A phenylalanine on one of the target's helices is the landmark of this site, with acidic side chains, aliphatic residues and a polar loop around it. The target is ClpS, the Clp protease adaptor, from Bacteroidota, and the binder is a 120-residue nanobody. Every structure here is a model, and every verdict on binding is a prediction drawn from it rather than a measurement.

Target sequence: MIFYNSIKDYENPKRQYEEEVLVLEDTDDVYKLIVHNDDVHTFDYVIDSLVEICKHTLEQAEQCTILIHYKGKCTVKTGSMELLKPMHEKLISRELTSEIV

Starting nanobody, numbered sequentially along the chain: ELQLVESGGGLVQAGGSLTVSCAASGRTKFIIGMGWSRQAPGKERELVAGIDSDGNTNYADTVKGRFTISRDNAKNTLYLQMNSLKPEDTAMYYCAAQLRGLGSASFGYWGQGTQVTVSG

Co-folded model of the target and the binder:
């Protein structure tokens, strides 16, 4: 994806079809990987998982874990389905409750 | 990851004294309480003494007045001073940490233990 790199087509009134917009850029849909609260895991287990799987810094993982605890969930990563699906699968294998939305 | 390492156990005569120690290392930020439990052969593990993050202590009735729990926050080390020891105090003594859970519960984590044997 990609169509924004061809911005020049906007000036052509004739056929705007190619100005692509993406969507828009967004044929790459932007998804959210969310981790939900549970009664099974410690803060440390969640923090280690976010650092290892989602590549958080320690501080980012701590802040997300605090949000999961107090607010019930936290978005831990955003991006394409191609990026998020392997992370989601690893979180599930660690028995964490995650979803992609 | 949190690690708890107990030390200081050994053989002591009845009426004697012994101090056991627990060094905590790793991610200790989310410990909400620490304590000592013990397990004698053939018996269930029992809580002996605890200390929370505010410094409040509690003791099992069987050790009140004889045992003192304390903590050195600078060294991340927990202590149990055991005085007037009796043969029934013979047990494996485990350092325990109460860890903050993601939900509303908390969880116990234990070290490998240090053996205390009281003879006589």
């Amino acid at each position: 994806m990609i169509f924004y790199n061809s911005i020049k087509d906007y000036e052509n009134p004739k056929r705007q079809y190619e100005e692509e917009v993406l969507v828009l850029e967004d044929t790459d849909d932007v998804y959210k990987l969310i981790v939900h609260n549970d009664d099974v895991h410690t803060f440390d287990y969640v923090i280690d998982s976010l650092v290892e799987i989602c590549k958080h810094t320690l501080e980012q993982a701590e802040q997300c874990t605090i949000l999961i605890h107090y607010k019930g969930k936290c978005t831990v990563k955003t991006g394409s389905m191609e990026l998020l699906k392997p992370m989601h699968e690893k979180l599930i294998s660690r028995e964490l409750t995650s979803e992609i939305v | 990851e949190l690690q708890l390492v107990e030390s200081g156990g050994g053989l002591v005569q009845a009426g004697g004294s012994l101090t056991v120690s627990c060094a905590a290392s790793g991610r200790t930020k989310f410990i909400i309480g620490m304590g000592w439990s013990r397990q004698a052969p053939g018996k269930e593990r029992e809580l002996v003494a605890g200390i929370d993050s505010d410094g409040n202590t509690n003791y099992a009735d069987t050790v009140k007045g004889r045992f003192t729990i304390s903590r050195d926050n600078a060294k991340n080390t927990l202590y149990l001073q055991m005085n007037s020891l009796k043969p029934e105090d013979t047990a494996m003594y485990y350092c325990a940490a109460q860890l903050r859970g993601l939900g509303s519960a908390s969880f116990g984590y234990w070290g490998q233990g240090t053996q205390v044997t009281v003879s006589g």

In the starting model, CDR1 lies against that phenylalanine, the target's Phe43, and reaches its Asp44, Asp48 and Glu62. CDR3 follows the target loop from Asn37 to Thr42. Each variant is compared with its parent, the best design up to that point.

## Variant 1: L102F

There is reason to expect that L102F makes binding much weaker. The parent's Leu102, in CDR3, sits among the target's Asn37, Asp38, Val46 and Ile68 and forms a main-chain hydrogen bond with its His41. The variant cannot be placed reliably, so a poor fit for the larger, rigid ring is only an inference. Leucine stays.

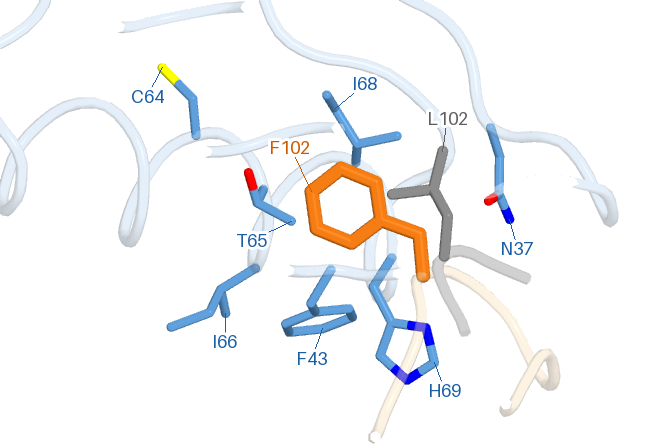
L102F laid onto the parent's pose, with the old side chain gray, the new one orange and target residues, including Asn37, Phe43 and Ile68, blue. Throughout, dashed lines are the polar contacts of just the one model drawn; the text goes by what most predictions agree on, which may be fewer bonds.

## Variant 2: R27L

For R27L, the prediction is weakened binding. Arg27 in CDR1 rests against the target's Asp44 and forms salt bridges with both Asp44 and Asp48. Leucine cannot pair with either carboxylate, which is a likely cause, although the variant gives no dependable pose to confirm it. Arginine is kept.

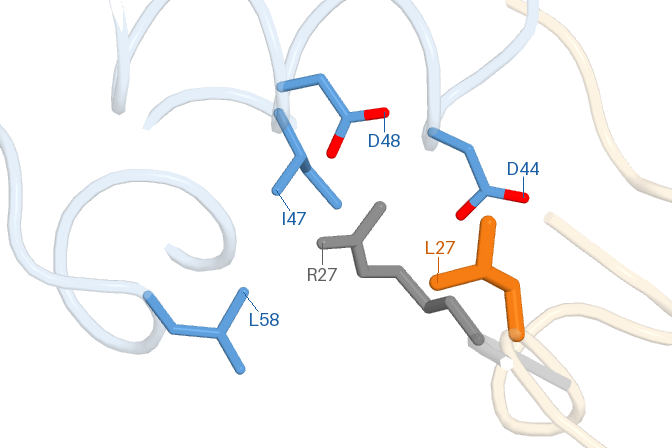
R27L beside the target's Asp44, Ile47 and Asp48.

## Variant 3: R100M

The R100M variant is predicted to bind more tightly than the parent. Arg100 in CDR3 lies against the target's Phe43 and bonds to it backbone to backbone, but its charge has no salt-bridge partner. Methionine keeps both contacts and also reaches the target's Tyr70, while the pose shifts and the binder's Ala105 meets the target's Val40. A flexible, uncharged chain plausibly suits this aromatic surface better. R100M is carried forward.

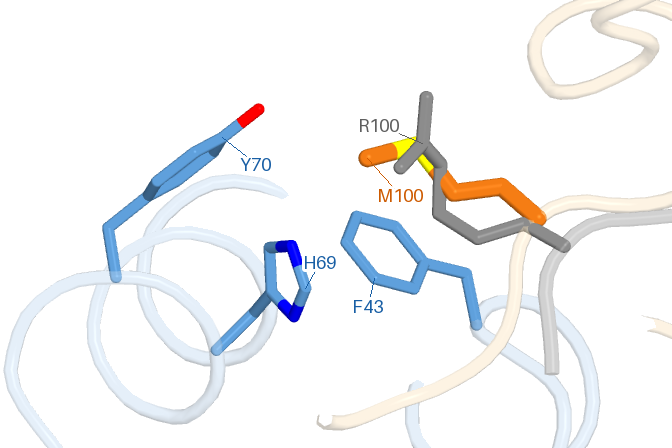
R100M with the target's Phe43, His69 and Tyr70, the old binder laid onto the new pose.

## Variant 4: M100L

M100L can be expected to weaken binding. Leucine preserves the backbone bond and the packing with the target's Phe43, but the pose moves and the contact with its Tyr70 disappears. Hydrophobicity alone seems insufficient, and methionine's longer, unbranched chain may fit the surface better. Met100 remains.

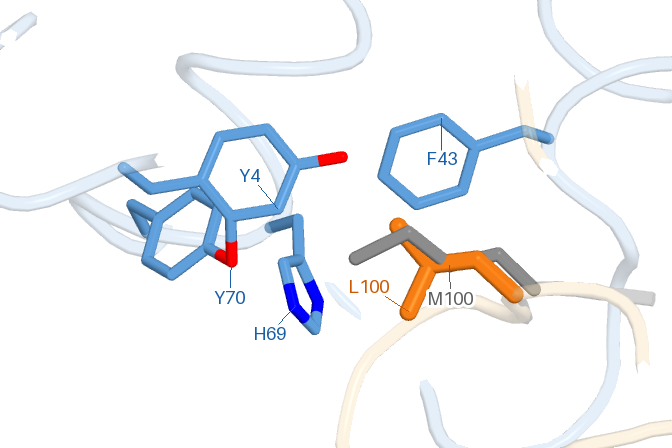
M100L near the target's Phe43, His69 and Tyr70.

## Variant 5: F30Y/F107H

For F30Y/F107H, the computed call is improved binding. In CDR1, Tyr30 retains phenylalanine's contacts with the target's Phe43, Ile47 and Glu62 and adds a hydrogen bond to that glutamate. In CDR3, His107 stays against the target's Thr42 but trades packing on its Val40 and His41 for a hydrogen bond to the Val40 backbone. The binder's Leu99 also picks up contact with Thr42. Both changes put a polar group on a ring, but neither can be credited alone. The pair enters the parent.

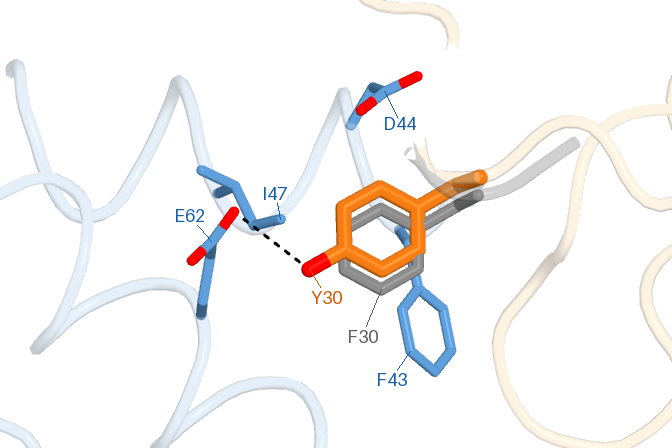
F30Y among the target's Phe43, Asp44, Ile47 and Glu62.

## Variant 6: S104K

The S104K variant is modelled as binding about as tightly as the parent. Ser104 in CDR3 hydrogen-bonds to the target's Asp39 through both backbone and side chain. In a shifted pose, lysine keeps the backbone bond and lies against Asp39 without forming a salt bridge. The exchange appears roughly even, and serine is retained.

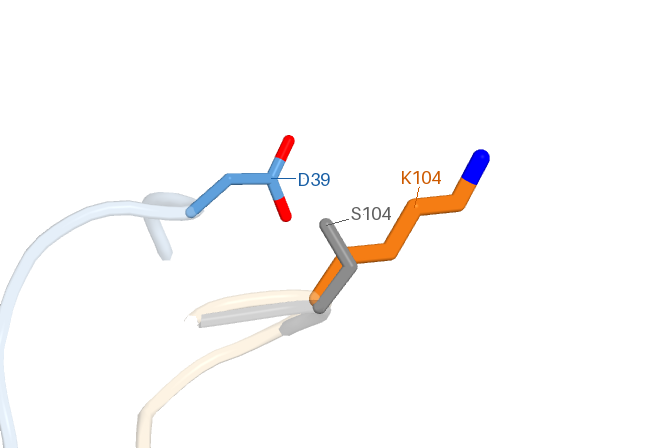
S104K next to the target's Asp39.

## Variant 7: L102I

There is reason to expect that L102I leaves binding neither stronger nor weaker. In this parent, Leu102 touches the target's Asp38, Phe43, Val46, Ile68 and His69. Isoleucine gives up Ile68, adds the target's Asn37 and His41, and keeps the main-chain bond. The pose adjusts, bringing the binder's Ser104 against the target's Asp39. The pocket seems to accept either aliphatic shape at this volume, and the parent keeps leucine.

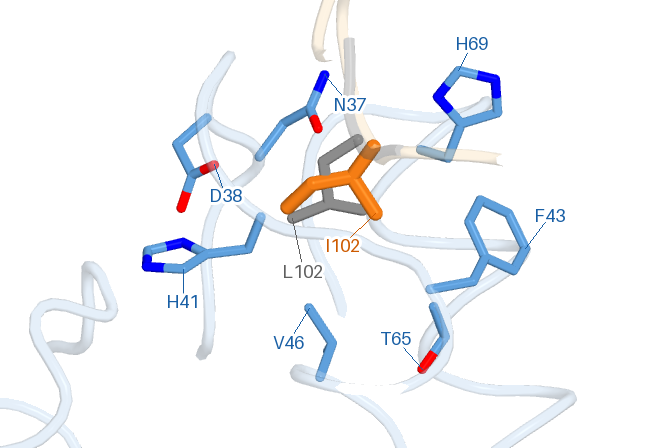
L102I surrounded by the target's Asn37, Asp38, His41, Phe43, Val46 and His69.

## Variant 8: G103Q

For G103Q, the prediction is greatly weakened binding. The backbone of Gly103 in CDR3 hydrogen-bonds to the target's Asn37 and His69 and to the main chain of its Asp38. No trustworthy pose emerges with glutamine. Such a close approach probably leaves little room for a side chain, or needs a conformation that glycine adopts most easily. Glycine stays.

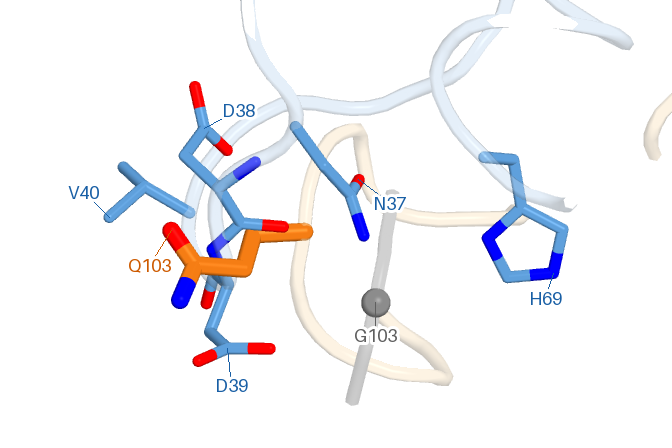
G103Q laid onto the parent's pose, near the target's Asn37, Asp38 and His69.

## Variant 9: K29H

The K29H variant is predicted to bind less tightly than the parent. Lys29 in CDR1 forms a salt bridge with the target's Glu62, whereas histidine, in a shifted pose, makes no consistent contact with the target. Being shorter and mostly neutral, it presumably lacks both the reach and the charge. Lysine is kept.

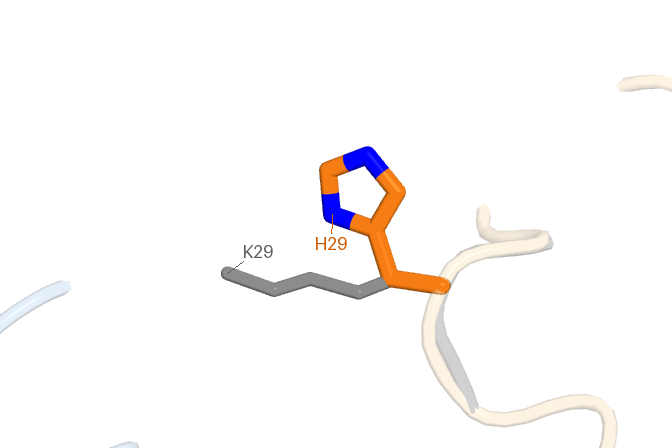
K29H with the old binder laid onto the new pose and no target residue close enough to draw.

## Variant 10: R27N/G101N

R27N/G101N can be expected to make binding much weaker. Asparagine at 27 removes the charge that pairs with the target's Asp44 and Asp48. At 101 in CDR3 it adds a side chain where glycine only grazes the target's His41, Thr42, Phe43 and His69. The model settles on no clear placement, and the loss cannot be divided between the changes. Neither is kept.

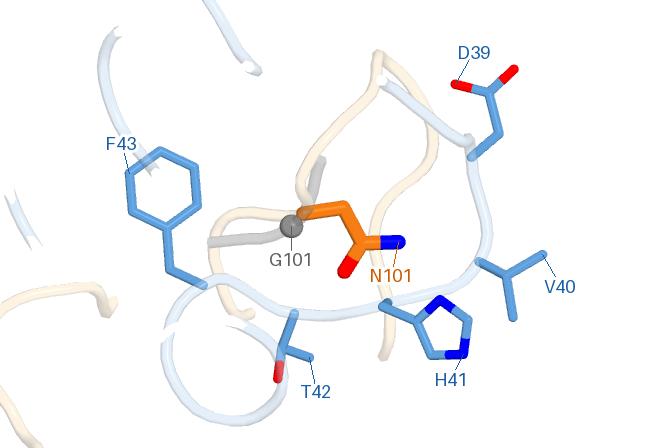
G101N alongside the target's Asp39 through Phe43.

## Variant 11: L99H

For L99H, the computed call is sharply weakened binding. Leu99 in CDR3 rests on the target's Thr42, while histidine instead touches and hydrogen-bonds to its Asp44. The pose shifts, and the binder's His107 loses its bond to the backbone of the target's Val40. These contacts do not readily explain so large a drop. The parent is unchanged.

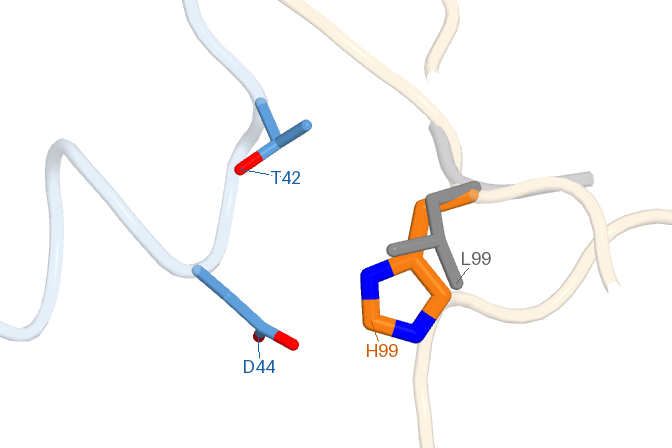
L99H beside the target's Thr42 and Asp44.

## Variant 12: G101L

The G101L variant is predicted to bind far less tightly than the parent. The binder's Gly101 makes only glancing contact with the target's His41, Thr42, Phe43 and His69, yet leucine here leaves the complex without a reliable pose. Glycine may be valuable for its small size or for the turn it permits in CDR3, so a sparse set of contacts need not mean spare room. Gly101 remains.

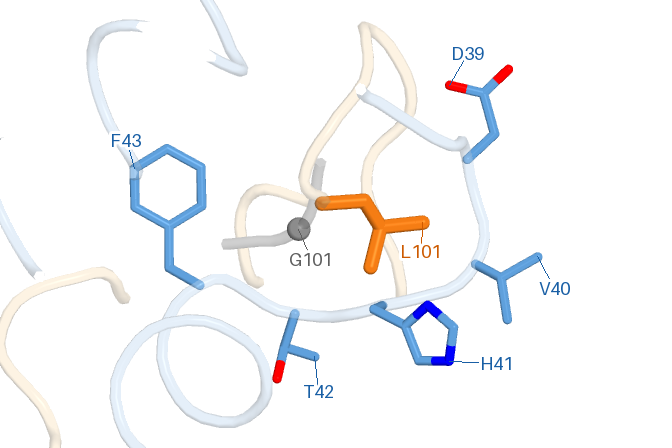
G101L alongside the target's Val40, His41, Thr42 and Phe43.

## Variant 13: L102F

There is reason to expect that L102F, now made in the parent carrying F30Y/R100M/F107H, again makes binding much weaker. This time a pose is available: the ring keeps leucine's contacts and adds the target's Asn37 and Thr65. However, the binder shifts, its Gly103 losing the bond to the target's His69 and its Ser104 the side-chain bond to the target's Asp39. The added bulk appears to displace the neighbouring loop residues. Leucine stays.

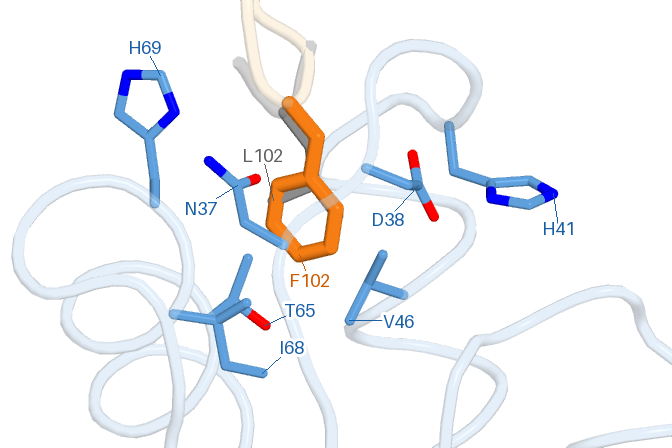
L102F among the target's Asn37, Asp38, Val46, Thr65, Ile68 and His69.

## Variant 14: M100L/G101E

For M100L/G101E, the prediction is a large loss of binding. The parent's Met100 lies on the target's Phe43 with Gly101 skimming the surface beside it, and the variant has no dependable pose to compare. M100L alone is unfavourable in an earlier parent, and glutamate brings bulk and negative charge to an already acidic site. Both may contribute, and neither is carried forward.

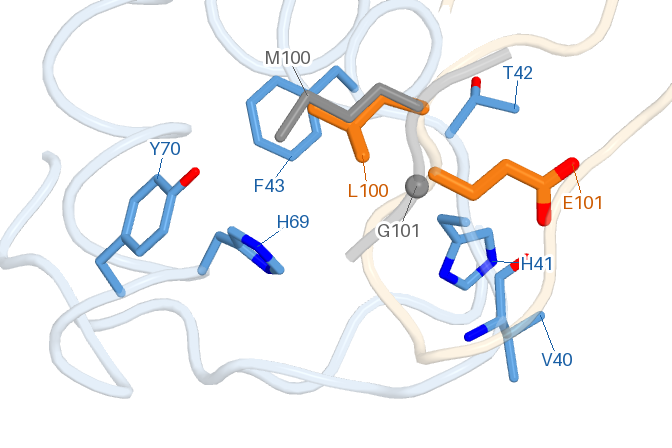
M100L/G101E laid onto the parent's pose, near the target's His41, Phe43, His69 and Tyr70.

## Variant 15: L102W

The L102W variant is modelled as binding far less tightly than the parent. Tryptophan extends leucine's contacts to the target's Val35, Asn37, Thr65 and Leu96 and hydrogen-bonds to the Thr65 backbone. As the pose shifts, the binder's His107 also gains packing on the target's Val40 and His41.

In exchange, the binder's Gly103 loses its bond to Asn37, its Ser104 the side-chain bond to the target's Asp39, and its Ala105 the contact with Val40. As with phenylalanine, a fuller pocket seems to come at the expense of the adjoining loop. The change is dropped.

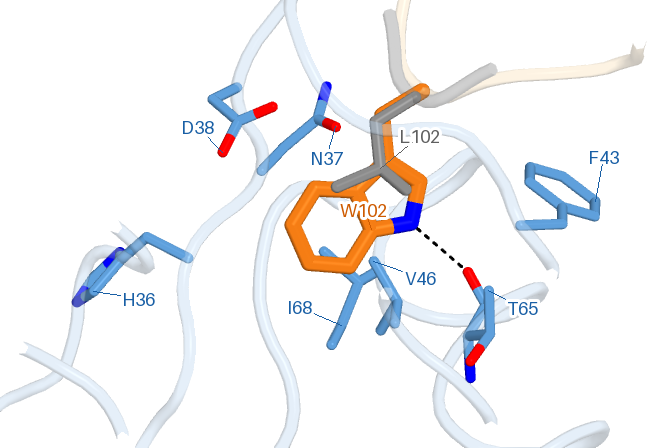
L102W among the target's Asn37, Asp38, Phe43, Val46, Thr65 and Ile68.

## Variant 16: L99K

L99K can be expected to make binding much stronger. Lysine replaces leucine's packing on the target's Thr42 with a salt bridge to its Asp44. The pose shifts, and the binder's His107 loses its bond to the target's Val40, just as with L99H, so that loss cannot account for their opposite outcomes. The likelier difference is that lysine offers Asp44 a full positive charge on a flexible chain, where histidine offers a rigid, mostly neutral ring. L99K is kept.

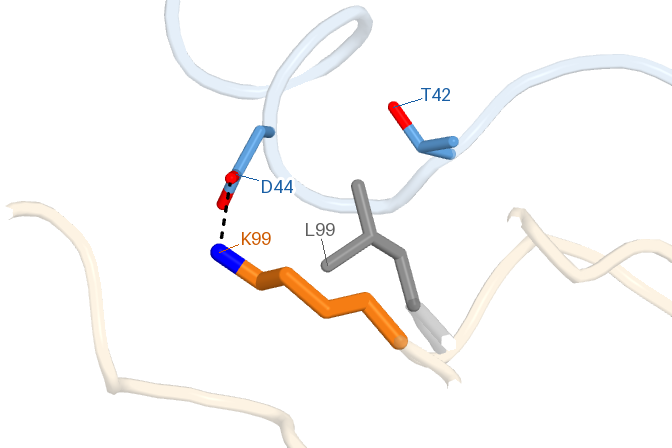
L99K beside the target's Thr42 and Asp44.

## The resulting design

The best design overall is F30Y/L99K/R100M/F107H. It is predicted to bind far better than the starting nanobody, and its interface is modelled with confidence.

Final sequence: ELQLVESGGGLVQAGGSLTVSCAASGRTKYIIGMGWSRQAPGKERELVAGIDSDGNTNYADTVKGRFTISRDNAKNTLYLQMNSLKPEDTAMYYCAAQKMGLGSASHGYWGQGTQVTVSG

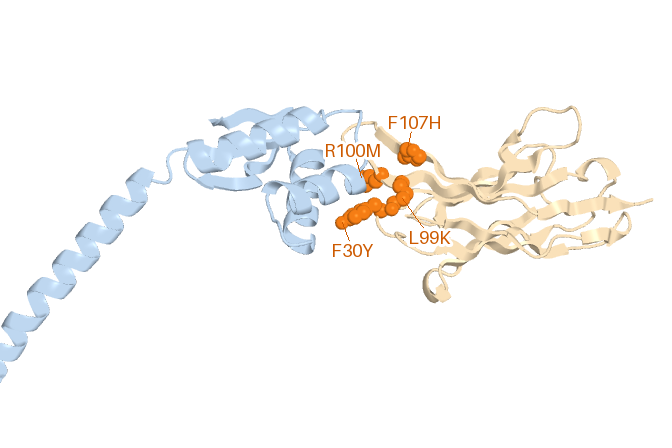
The whole final complex, with the target pale blue, the binder pale orange and the side chains that differ from the start as orange spheres.

## What this target wants

The predictions favor long, positively charged side chains facing the acidic residues of the target's helices: the binder's Arg27 against Asp44 and Asp48, Lys29 against Glu62, and Lys99 against Asp44. Around the target's Phe43 they favor an aromatic ring at binder position 30 and methionine at 100. Tyr30 and His107 are supported only as a pair.

Along the target loop, they favor a close backbone fit, with glycine at binder positions 101 and 103 flanking leucine or isoleucine at 102. Position 104 accepts serine or lysine, with no predicted gain from the charge.

On the same computed evidence, the binder should avoid aromatic rings at 102, larger residues in place of either glycine, leucine at 27 or 100, and histidine at 29 or 99. Extra contacts in the pocket are not favored when they cost the hydrogen bonds of the neighbouring CDR3 residues.